A binder for this site on NblA, the phycobilisome degradation protein of Cyanobacteriota, has to cover exposed leucines while accommodating the arginines, lysine and acidic residues scattered among them. The surface is mostly helical, and burying its nonpolar patches risks taking water away from charges that then need other partners.

Target sequence: MNDLSLAPDLSEVFAKVSSSGRMTLQDCQHLRTVLLENQISDEEKQAIDRLLYAIRLGRIQVIEEPHA

Starting nanobody: EVQLVESGGRLVRTGGSLRLSCAASGRTFDIIVVGWFRQAPGKEREVVAAINIDFGSTNHADFVKGRFTISRDNAKNTVYLQMNSLKPEDTAVYYCAAVAFTSSGRRSKYWGQGTQVTVSS

Modelled complex:
């Protein structure tokens, strides 16, 4: 369903979060970009909403990447 | 409710530069991401760049990498797209869009009306 290399595969992000309980700022930015597009199903959008809500509740830690 | 207004689109020559603005008003505090999109005649709308409002992190599409830069001015609720080294292929209507996500988990998406960019040879 991706139409650009800008937006990552949701499976990759979900797998990272499942294995580590953490999300990078870059992954969070990519998920937010996916929400801007109309290229994914409502079910996929709802899955992203749950991740973002888990971040707000502190259930998933967002980590900063090193500066370039 | 959020309102988005684009401005800055005009005719420019190949190799030229242009800065687009997307001014947000209304209930802007819930906005988490703003993006620039473009749509050329007969083509699908495509994302150009996006910026995370809280942290300032950005993504750019590969086709604009190194030429376009998204940025923001928090004090003015305005997001910019700096466009350099413009090519005729960049000719399109440019739209900004925003996603708001409330503390209770409600998501909303908003679009501006678009600004025309025309790049002549």
């Amino acid at each position: 369903m991706n139409d650009l290399s800008l937006a990552p595969d949701l499976s990759e992000v979900f797998a990272k979060v499942s294995s580590s309980g953490r999300m990078t700022l870059q992954d969070c930015q990519h998920l937010r970009t996916v929400l801007l597009e109309n290229q994914i199903s409502d079910e996929e959008k709802q899955a992203i909403d749950r991740l973002l809500y888990a971040i707000r509740l502190g259930r998933i830690q967002v980590i900063e990447e090193p500066h370039a | 409710e959020v309102q988005l207004v684009e401005s800055g689109g005009r005719l420019v020559r190949t190799g030229g530069s242009l800065r687009l603005s997307c001014a947000a008003s209304g209930r802007t505090f819930d906005i988490i991401v703003v993006g620039w999109f473009r749509q050329a005649p007969g083509k699908e709308r495509e994302v150009v760049a996006a910026i995370n409002i809280d942290f300032g992190s950005t993504n750019h599409a590969d086709f604009v990498k190194g030429r376009f830069t998204i940025s923001r001015d928090n004090a003015k609720n305005t997001v910019y797209l700096q466009m350099n080294s413009l090519k005729p292929e960049d000719t399109a209507v440019y739209y900004c869009a925003a996603v708001a996500f409330t503390s209770s988990g409600r998501r909303s998406k908003y679009w501006g009306q678009g600004t025309q960019v025309t790049v002549s040879s």

All structures and binding outcomes here were computational predictions, and none was measured. Numbering is sequential along each chain and follows no antibody scheme. Each step mutated the reference, meaning the best nanobody up to that point.

## Step 1: Phe55Met + Asn59Asp

In CDR2, Phe55 rested against target Leu25, and Asn59 hydrogen-bonded to target Thr33. The pair scored far below the starting design, which stayed the reference. No reliable complex was modelled, so contacts could not explain the result or assign it to either mutation.

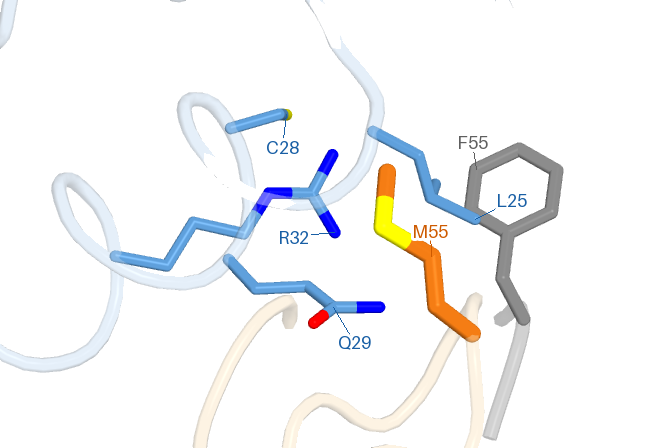
Phe55Met is shown with the old side chain in gray, the new one in orange, and target Leu25, Cys28, Gln29 and Arg32 in blue. Dashes in these pictures mark polar contacts in a single prediction; some don't hold up in repeat predictions, and the text doesn't count them.

## Step 2: Asn52Asp + Arg107Thr

Asn52 in CDR2 contacted target Gln29 and Arg32. Arg107 in CDR3 lay against target Leu35 and Lys45 and formed a salt bridge with Asp49. The calculation favored the pair, and it became the reference.

Asp52 formed a salt bridge with target Arg32, while Thr107 hydrogen-bonded to target Lys45 and Asp49. Binder Asp30 also paired with target Arg56, although binder Phe101 lost some contacts. Better charge matching was a plausible reason, since an acid now faced one target cation and an arginine had left the vicinity of another.

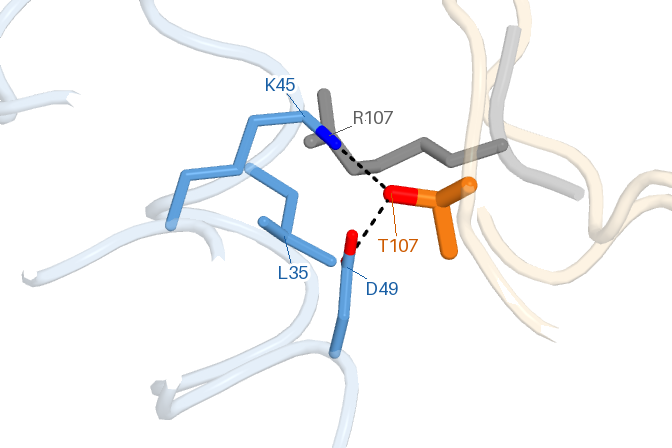
Arg107Thr is shown with target Leu35, Lys45 and Asp49.

## Step 3: Val33Trp + Thr107Gln

Val33 in CDR1 touched target Arg32 and Leu36, and Thr107 bonded to target Lys45 and Asp49. Together the mutations were predicted to weaken binding greatly and were dropped. Both added bulk, so crowding was possible, but there was no dependable pose in which to check.

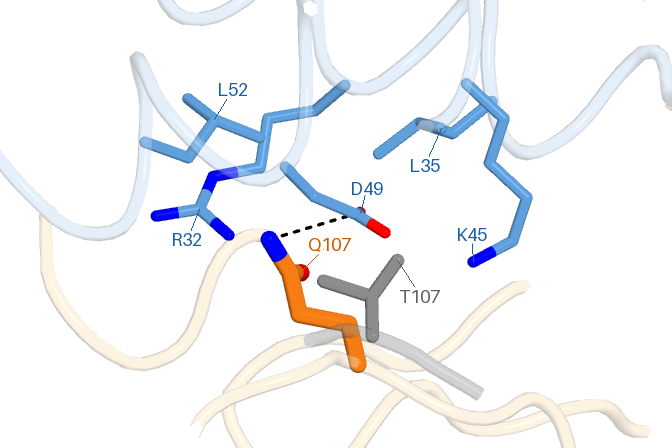
Thr107Gln is shown with target Arg32, Leu35, Lys45, Asp49 and Leu52.

## Step 4: Ile32Trp + Val99Leu

Ile32 in CDR1 leaned on target Arg32, while Val99 in CDR3 covered target Leu35 and Leu36. This variant scored far below the reference. Trp32 reached further, to target Leu35 and Leu52, and Leu99 kept the valine's partners, but binder Asp54 lost its salt bridge to target Arg32. The added bulk may have disturbed that charge pairing.

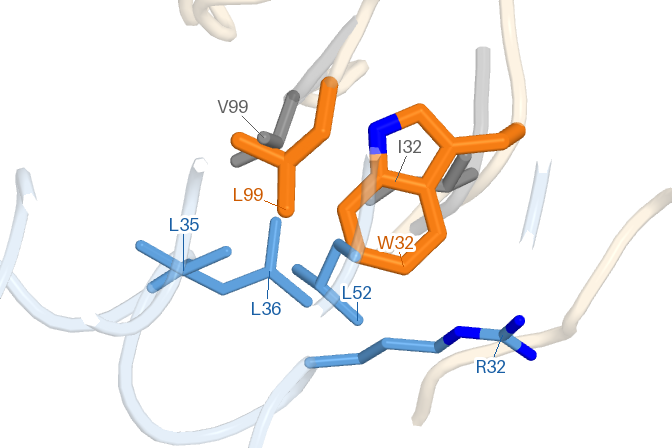
Ile32Trp + Val99Leu is shown with target Arg32, Leu35, Leu36 and Leu52.

## Step 5: Phe29Gln + Gly35Met

In CDR1, Phe29 only grazed target Arg56, as Gly35 did target Leu36. The calculation strongly disfavored the pair. Gln29 made a backbone hydrogen bond to target Arg56, and Met35 pressed on target Thr33 and Leu36, while binder Lys109 lost its bond to the Leu36 backbone. Filling the space beside the glycine may have shifted the fit.

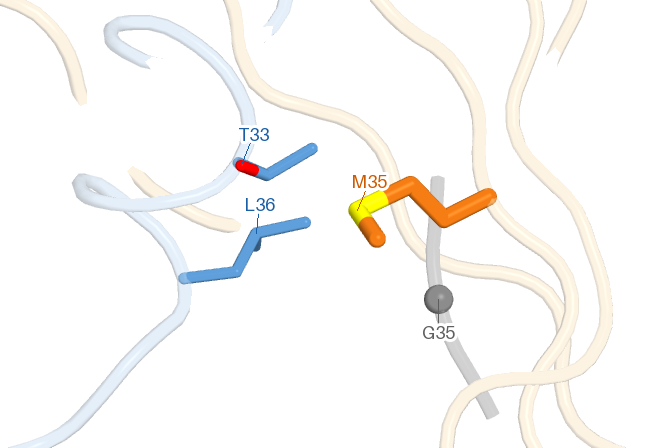
Gly35Met is shown with target Thr33 and Leu36.

## Step 6: Asp30Trp

Asp30 in CDR1 held a salt bridge with target Arg56. Its replacement scored about level with the reference and was not kept. Trp30 lay against the same arginine, while binder Phe101 lost contact with it and binder Lys109 lost its bond to target Asn38. The new packing may have offset these losses.

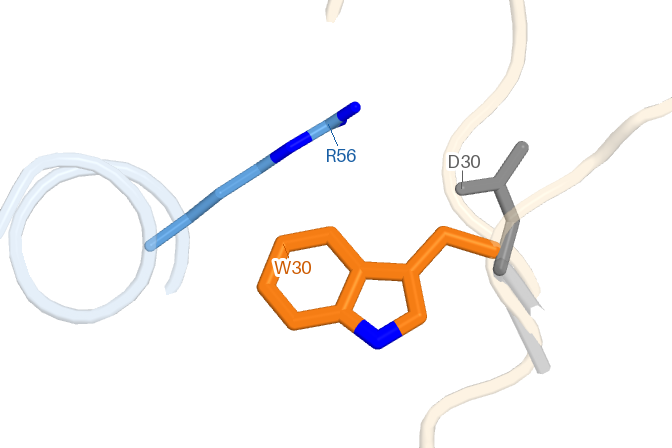
Asp30Trp is shown with target Arg56.

## Step 7: Phe101Thr + Thr107Ile

Phe101 in CDR3 sat among target Leu52, Tyr53 and Arg56, and Thr107 bonded to target Lys45 and Asp49. Predicted binding weakened sharply, and the nanobody could not be placed with confidence. Removing the aromatic ring, the hydroxyl at 107 or both could have been responsible.

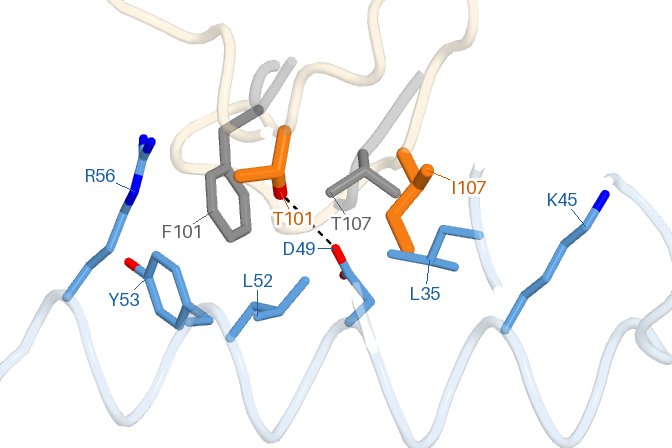
Phe101Thr + Thr107Ile is shown with target Leu35, Lys45, Asp49, Leu52, Tyr53 and Arg56.

## Step 8: Phe29Ser

Phe29 had only marginal contact with target Arg56. The calculation was essentially indifferent to the mutation, and the reference stood. Ser29 found no lasting partner. The ring therefore seemed dispensable, which pointed toward Gly35Met as the likelier problem in step 5.

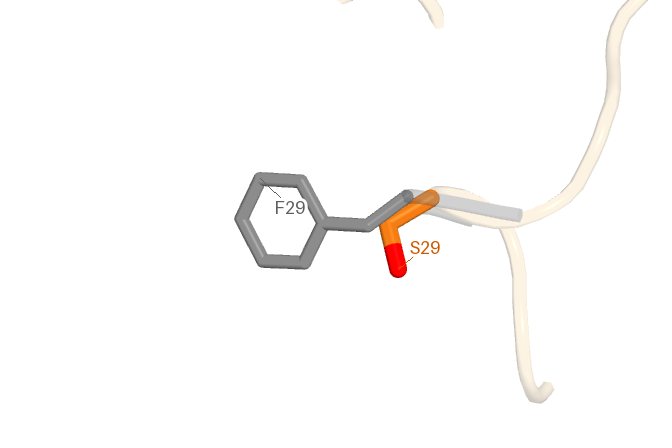
Phe29Ser is shown with no target residue near enough to draw.

## Step 9: Gly35Glu + Asp54Gln

Gly35 brushed target Leu36, and Asp54 in CDR2 formed a salt bridge with target Arg32. The pair fell far below the reference. Gln54 offered that arginine only a hydrogen bond, and Glu35 met target Leu36 while binder Phe37 lost contact with it. An acid beside a leucine and a broken ion pair were both plausible costs.

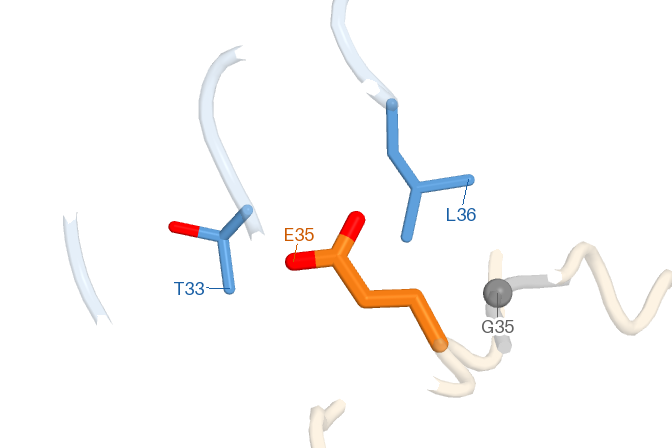
Gly35Glu is shown with target Thr33 and Leu36.

## Step 10: Asp54Glu

Asp54 both lay against target Arg32 and paired with its charge. Predicted binding was little changed, so aspartate stayed. Glu54 preserved the salt bridge, suggesting that side-chain length was negotiable here when the charge remained.

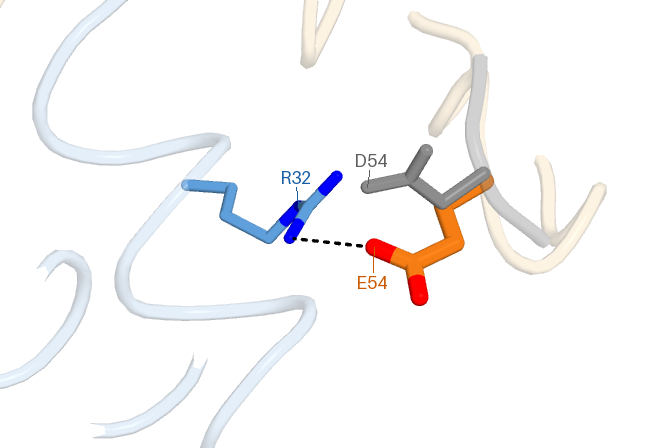
Asp54Glu is shown with target Arg32.

## Step 11: Lys109Arg

Lys109 in CDR3 touched target Leu36 and hydrogen-bonded to its backbone and to target Asn38. The mutation was predicted to strengthen binding and was carried forward.

Arg109 bonded to the backbone of both target Leu36 and Glu37 and rested against Leu36 and Asn38. Binder Val47 and Arg106 also gained contact with target Glu37 and Gln46, respectively. The broad guanidinium group probably spanned neighboring backbone carbonyls better than lysine's single amine.

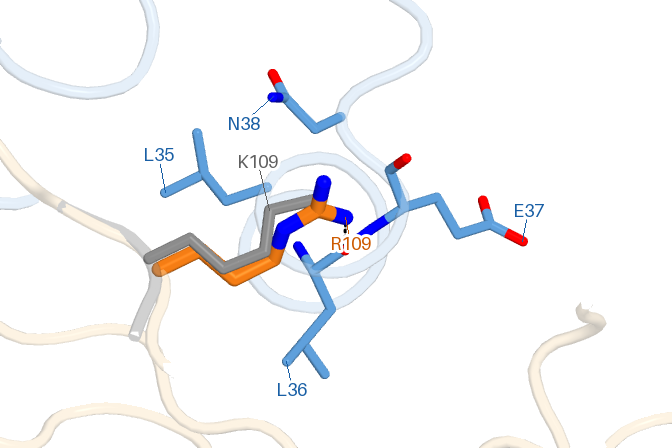
Lys109Arg is shown with target Leu35, Leu36, Glu37 and Asn38.

## Step 12: Ile32Thr

Ile32 made a backbone hydrogen bond to target Arg32. The variant roughly tied with the reference and was not adopted. Thr32 added a further bond to that arginine, and other polar contacts appeared nearby, but binder Ser57 lost its bond to target Gln29. New hydrogen bonds often just replace bonds to water, which may explain the flat result.

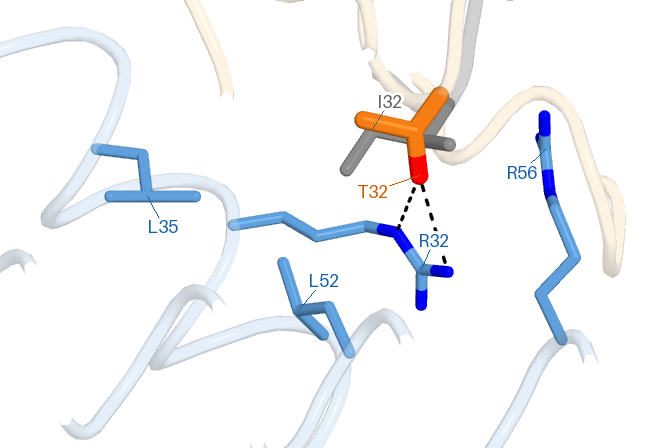
Ile32Thr is shown with target Arg32, Leu35, Leu52 and Arg56.

## Step 13: Phe101Arg + Arg106Lys

Phe101 contacted target Leu52, Tyr53 and Arg56. Also in CDR3, Arg106 touched target Gln46 and paired with Asp49, close to the like charge of Lys45. The combination was heavily disfavored by the calculation and yielded no trustworthy pose. A cation in place of the ring might have repelled target Arg56, though its effect was not isolated.

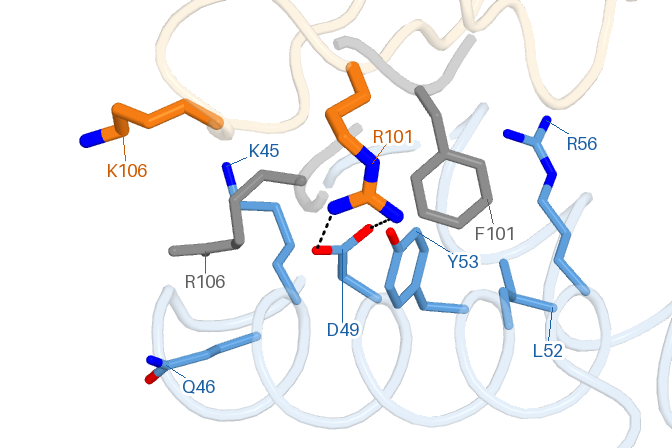
Phe101Arg + Arg106Lys is shown with target Lys45, Gln46, Asp49, Leu52, Tyr53 and Arg56.

## Step 14: Gly35Pro + Asp52Ser

Gly35 scarcely reached target Leu36, while Asp52 had a salt bridge to target Arg32 and a backbone bond to Gln29. The variant scored far below the reference. Ser52 lost both polar interactions. Pro35 contacted target Leu36, but binder Val33 and Phe37 no longer did. As in step 9, a lost acid and possible crowding at 35 could not be separated.

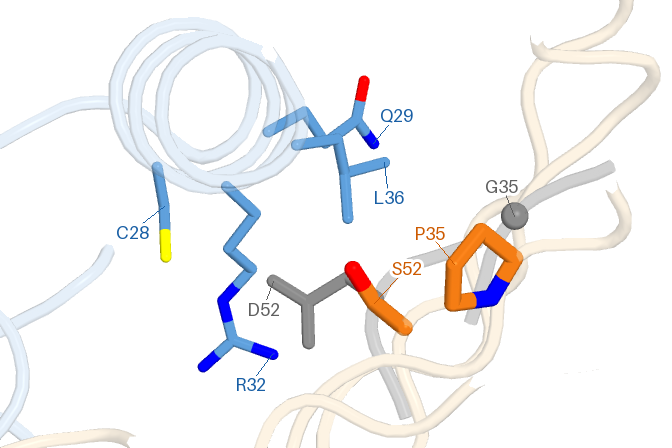
Gly35Pro + Asp52Ser is shown with target Cys28, Gln29, Arg32 and Leu36.

## Step 15: Val33Trp + Phe101Ile

Val33 met target Arg32 and Leu36, and Phe101 met target Leu52, Tyr53 and Arg56. The calculation predicted much weaker binding. Both replacements kept those partners, so their direct contacts did not explain the drop. Elsewhere, binder Val47, Phe55 and Arg106 lost contacts while others formed, hinting at a shifted, poorer fit.

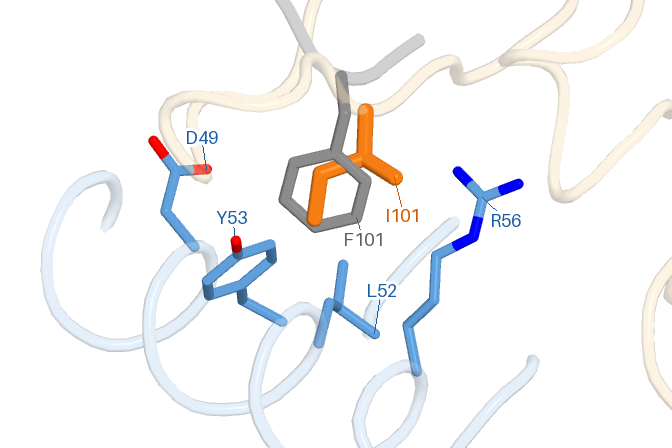
Phe101Ile is shown with target Asp49, Leu52, Tyr53 and Arg56.

## Step 16: Ser104Pro + Thr107Ser

Ser104 in CDR3 had no consistent target partner, and Thr107 bonded to target Lys45 and Asp49. The pair scored above the reference and replaced it.

Pro104 settled against target Tyr53, and Ser107 retained the threonine's hydrogen bonds. Target Arg56 gained a backbone bond with binder Ile31 and a salt bridge with binder Asp54. Proline may have supplied both packing and a stiffer loop, but neither mutation was tested alone.

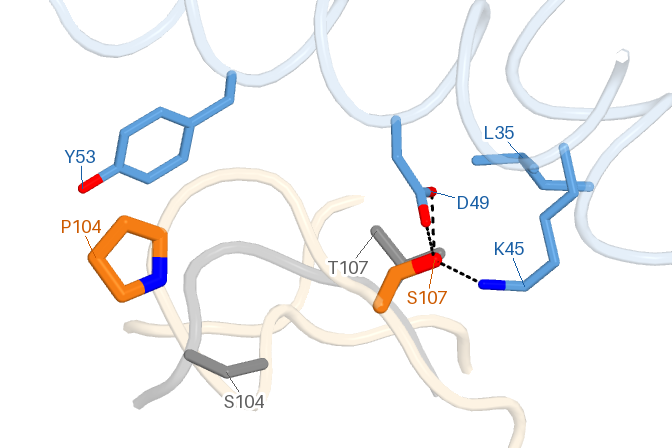
Ser104Pro + Thr107Ser is shown with target Leu35, Lys45, Asp49 and Tyr53.

## Step 17: Asn59Trp + Ser107Thr

Asn59 touched target Gln29 and hydrogen-bonded to Thr33, while Ser107 bonded to target Lys45 and Asp49. The result was about even with the reference, which was retained. Trp59 exchanged the hydrogen bond for packing, and Thr107 kept the serine's bonds. Unless opposing effects cancelled, either hydroxyl residue suited 107, making proline the likelier contributor in step 16.

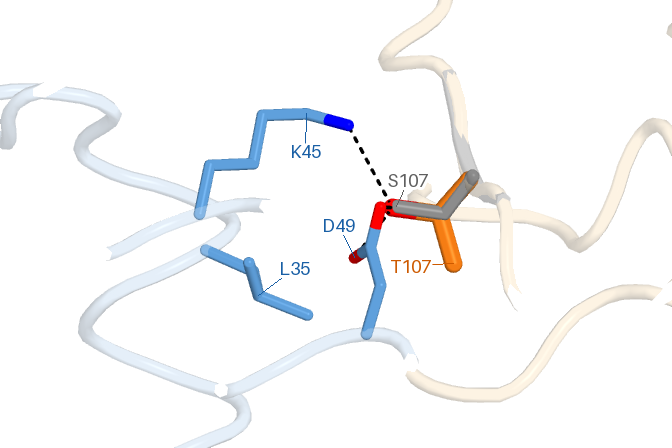
Ser107Thr is shown with target Leu35, Lys45 and Asp49.

## The resulting design

The best design came from step 16. It carried Asn52Asp + Ser104Pro + Arg107Ser + Lys109Arg relative to the start, scored far above it, and had a confidently predicted interface.

Final sequence: EVQLVESGGRLVRTGGSLRLSCAASGRTFDIIVVGWFRQAPGKEREVVAAIDIDFGSTNHADFVKGRFTISRDNAKNTVYLQMNSLKPEDTAVYYCAAVAFTSPGRSSRYWGQGTQVTVSS

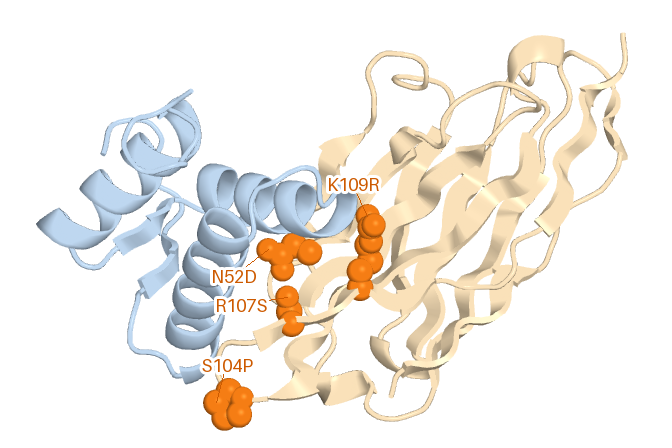
The whole complex is shown with the target in pale blue, the binder in pale orange, and side chains that differ from the start as orange spheres.

The predictions favored acids at binder positions 52 and 54, facing target Arg32, with either aspartate or glutamate acceptable at 54. In CDR3 they favored a small hydroxyl residue at 107 for target Lys45 and Asp49, and probably proline at 104 against target Tyr53. Arginine at 109, engaging the backbone of target Leu36 and Glu37, was the only gain traced to a single mutation.

Nonpolar contact came from binder Val33, Phe37 and Val99 around target Leu36, from binder Phe55 over target Leu25 and its neighbors, and from binder Phe101 against target Leu52 and Tyr53. Binder positions 29, 30 and 32 tolerated serine, tryptophan and threonine, respectively, without benefit.

The calculation disfavored every variant that replaced binder Gly35, Phe55 or Phe101, put tryptophan at 32 or 33, or removed an acid from 52 or 54, although each such change came with a second mutation. On that evidence, the predictions favored keeping both aromatic rings, pairing the target's charges and avoiding extra bulk around target Leu36.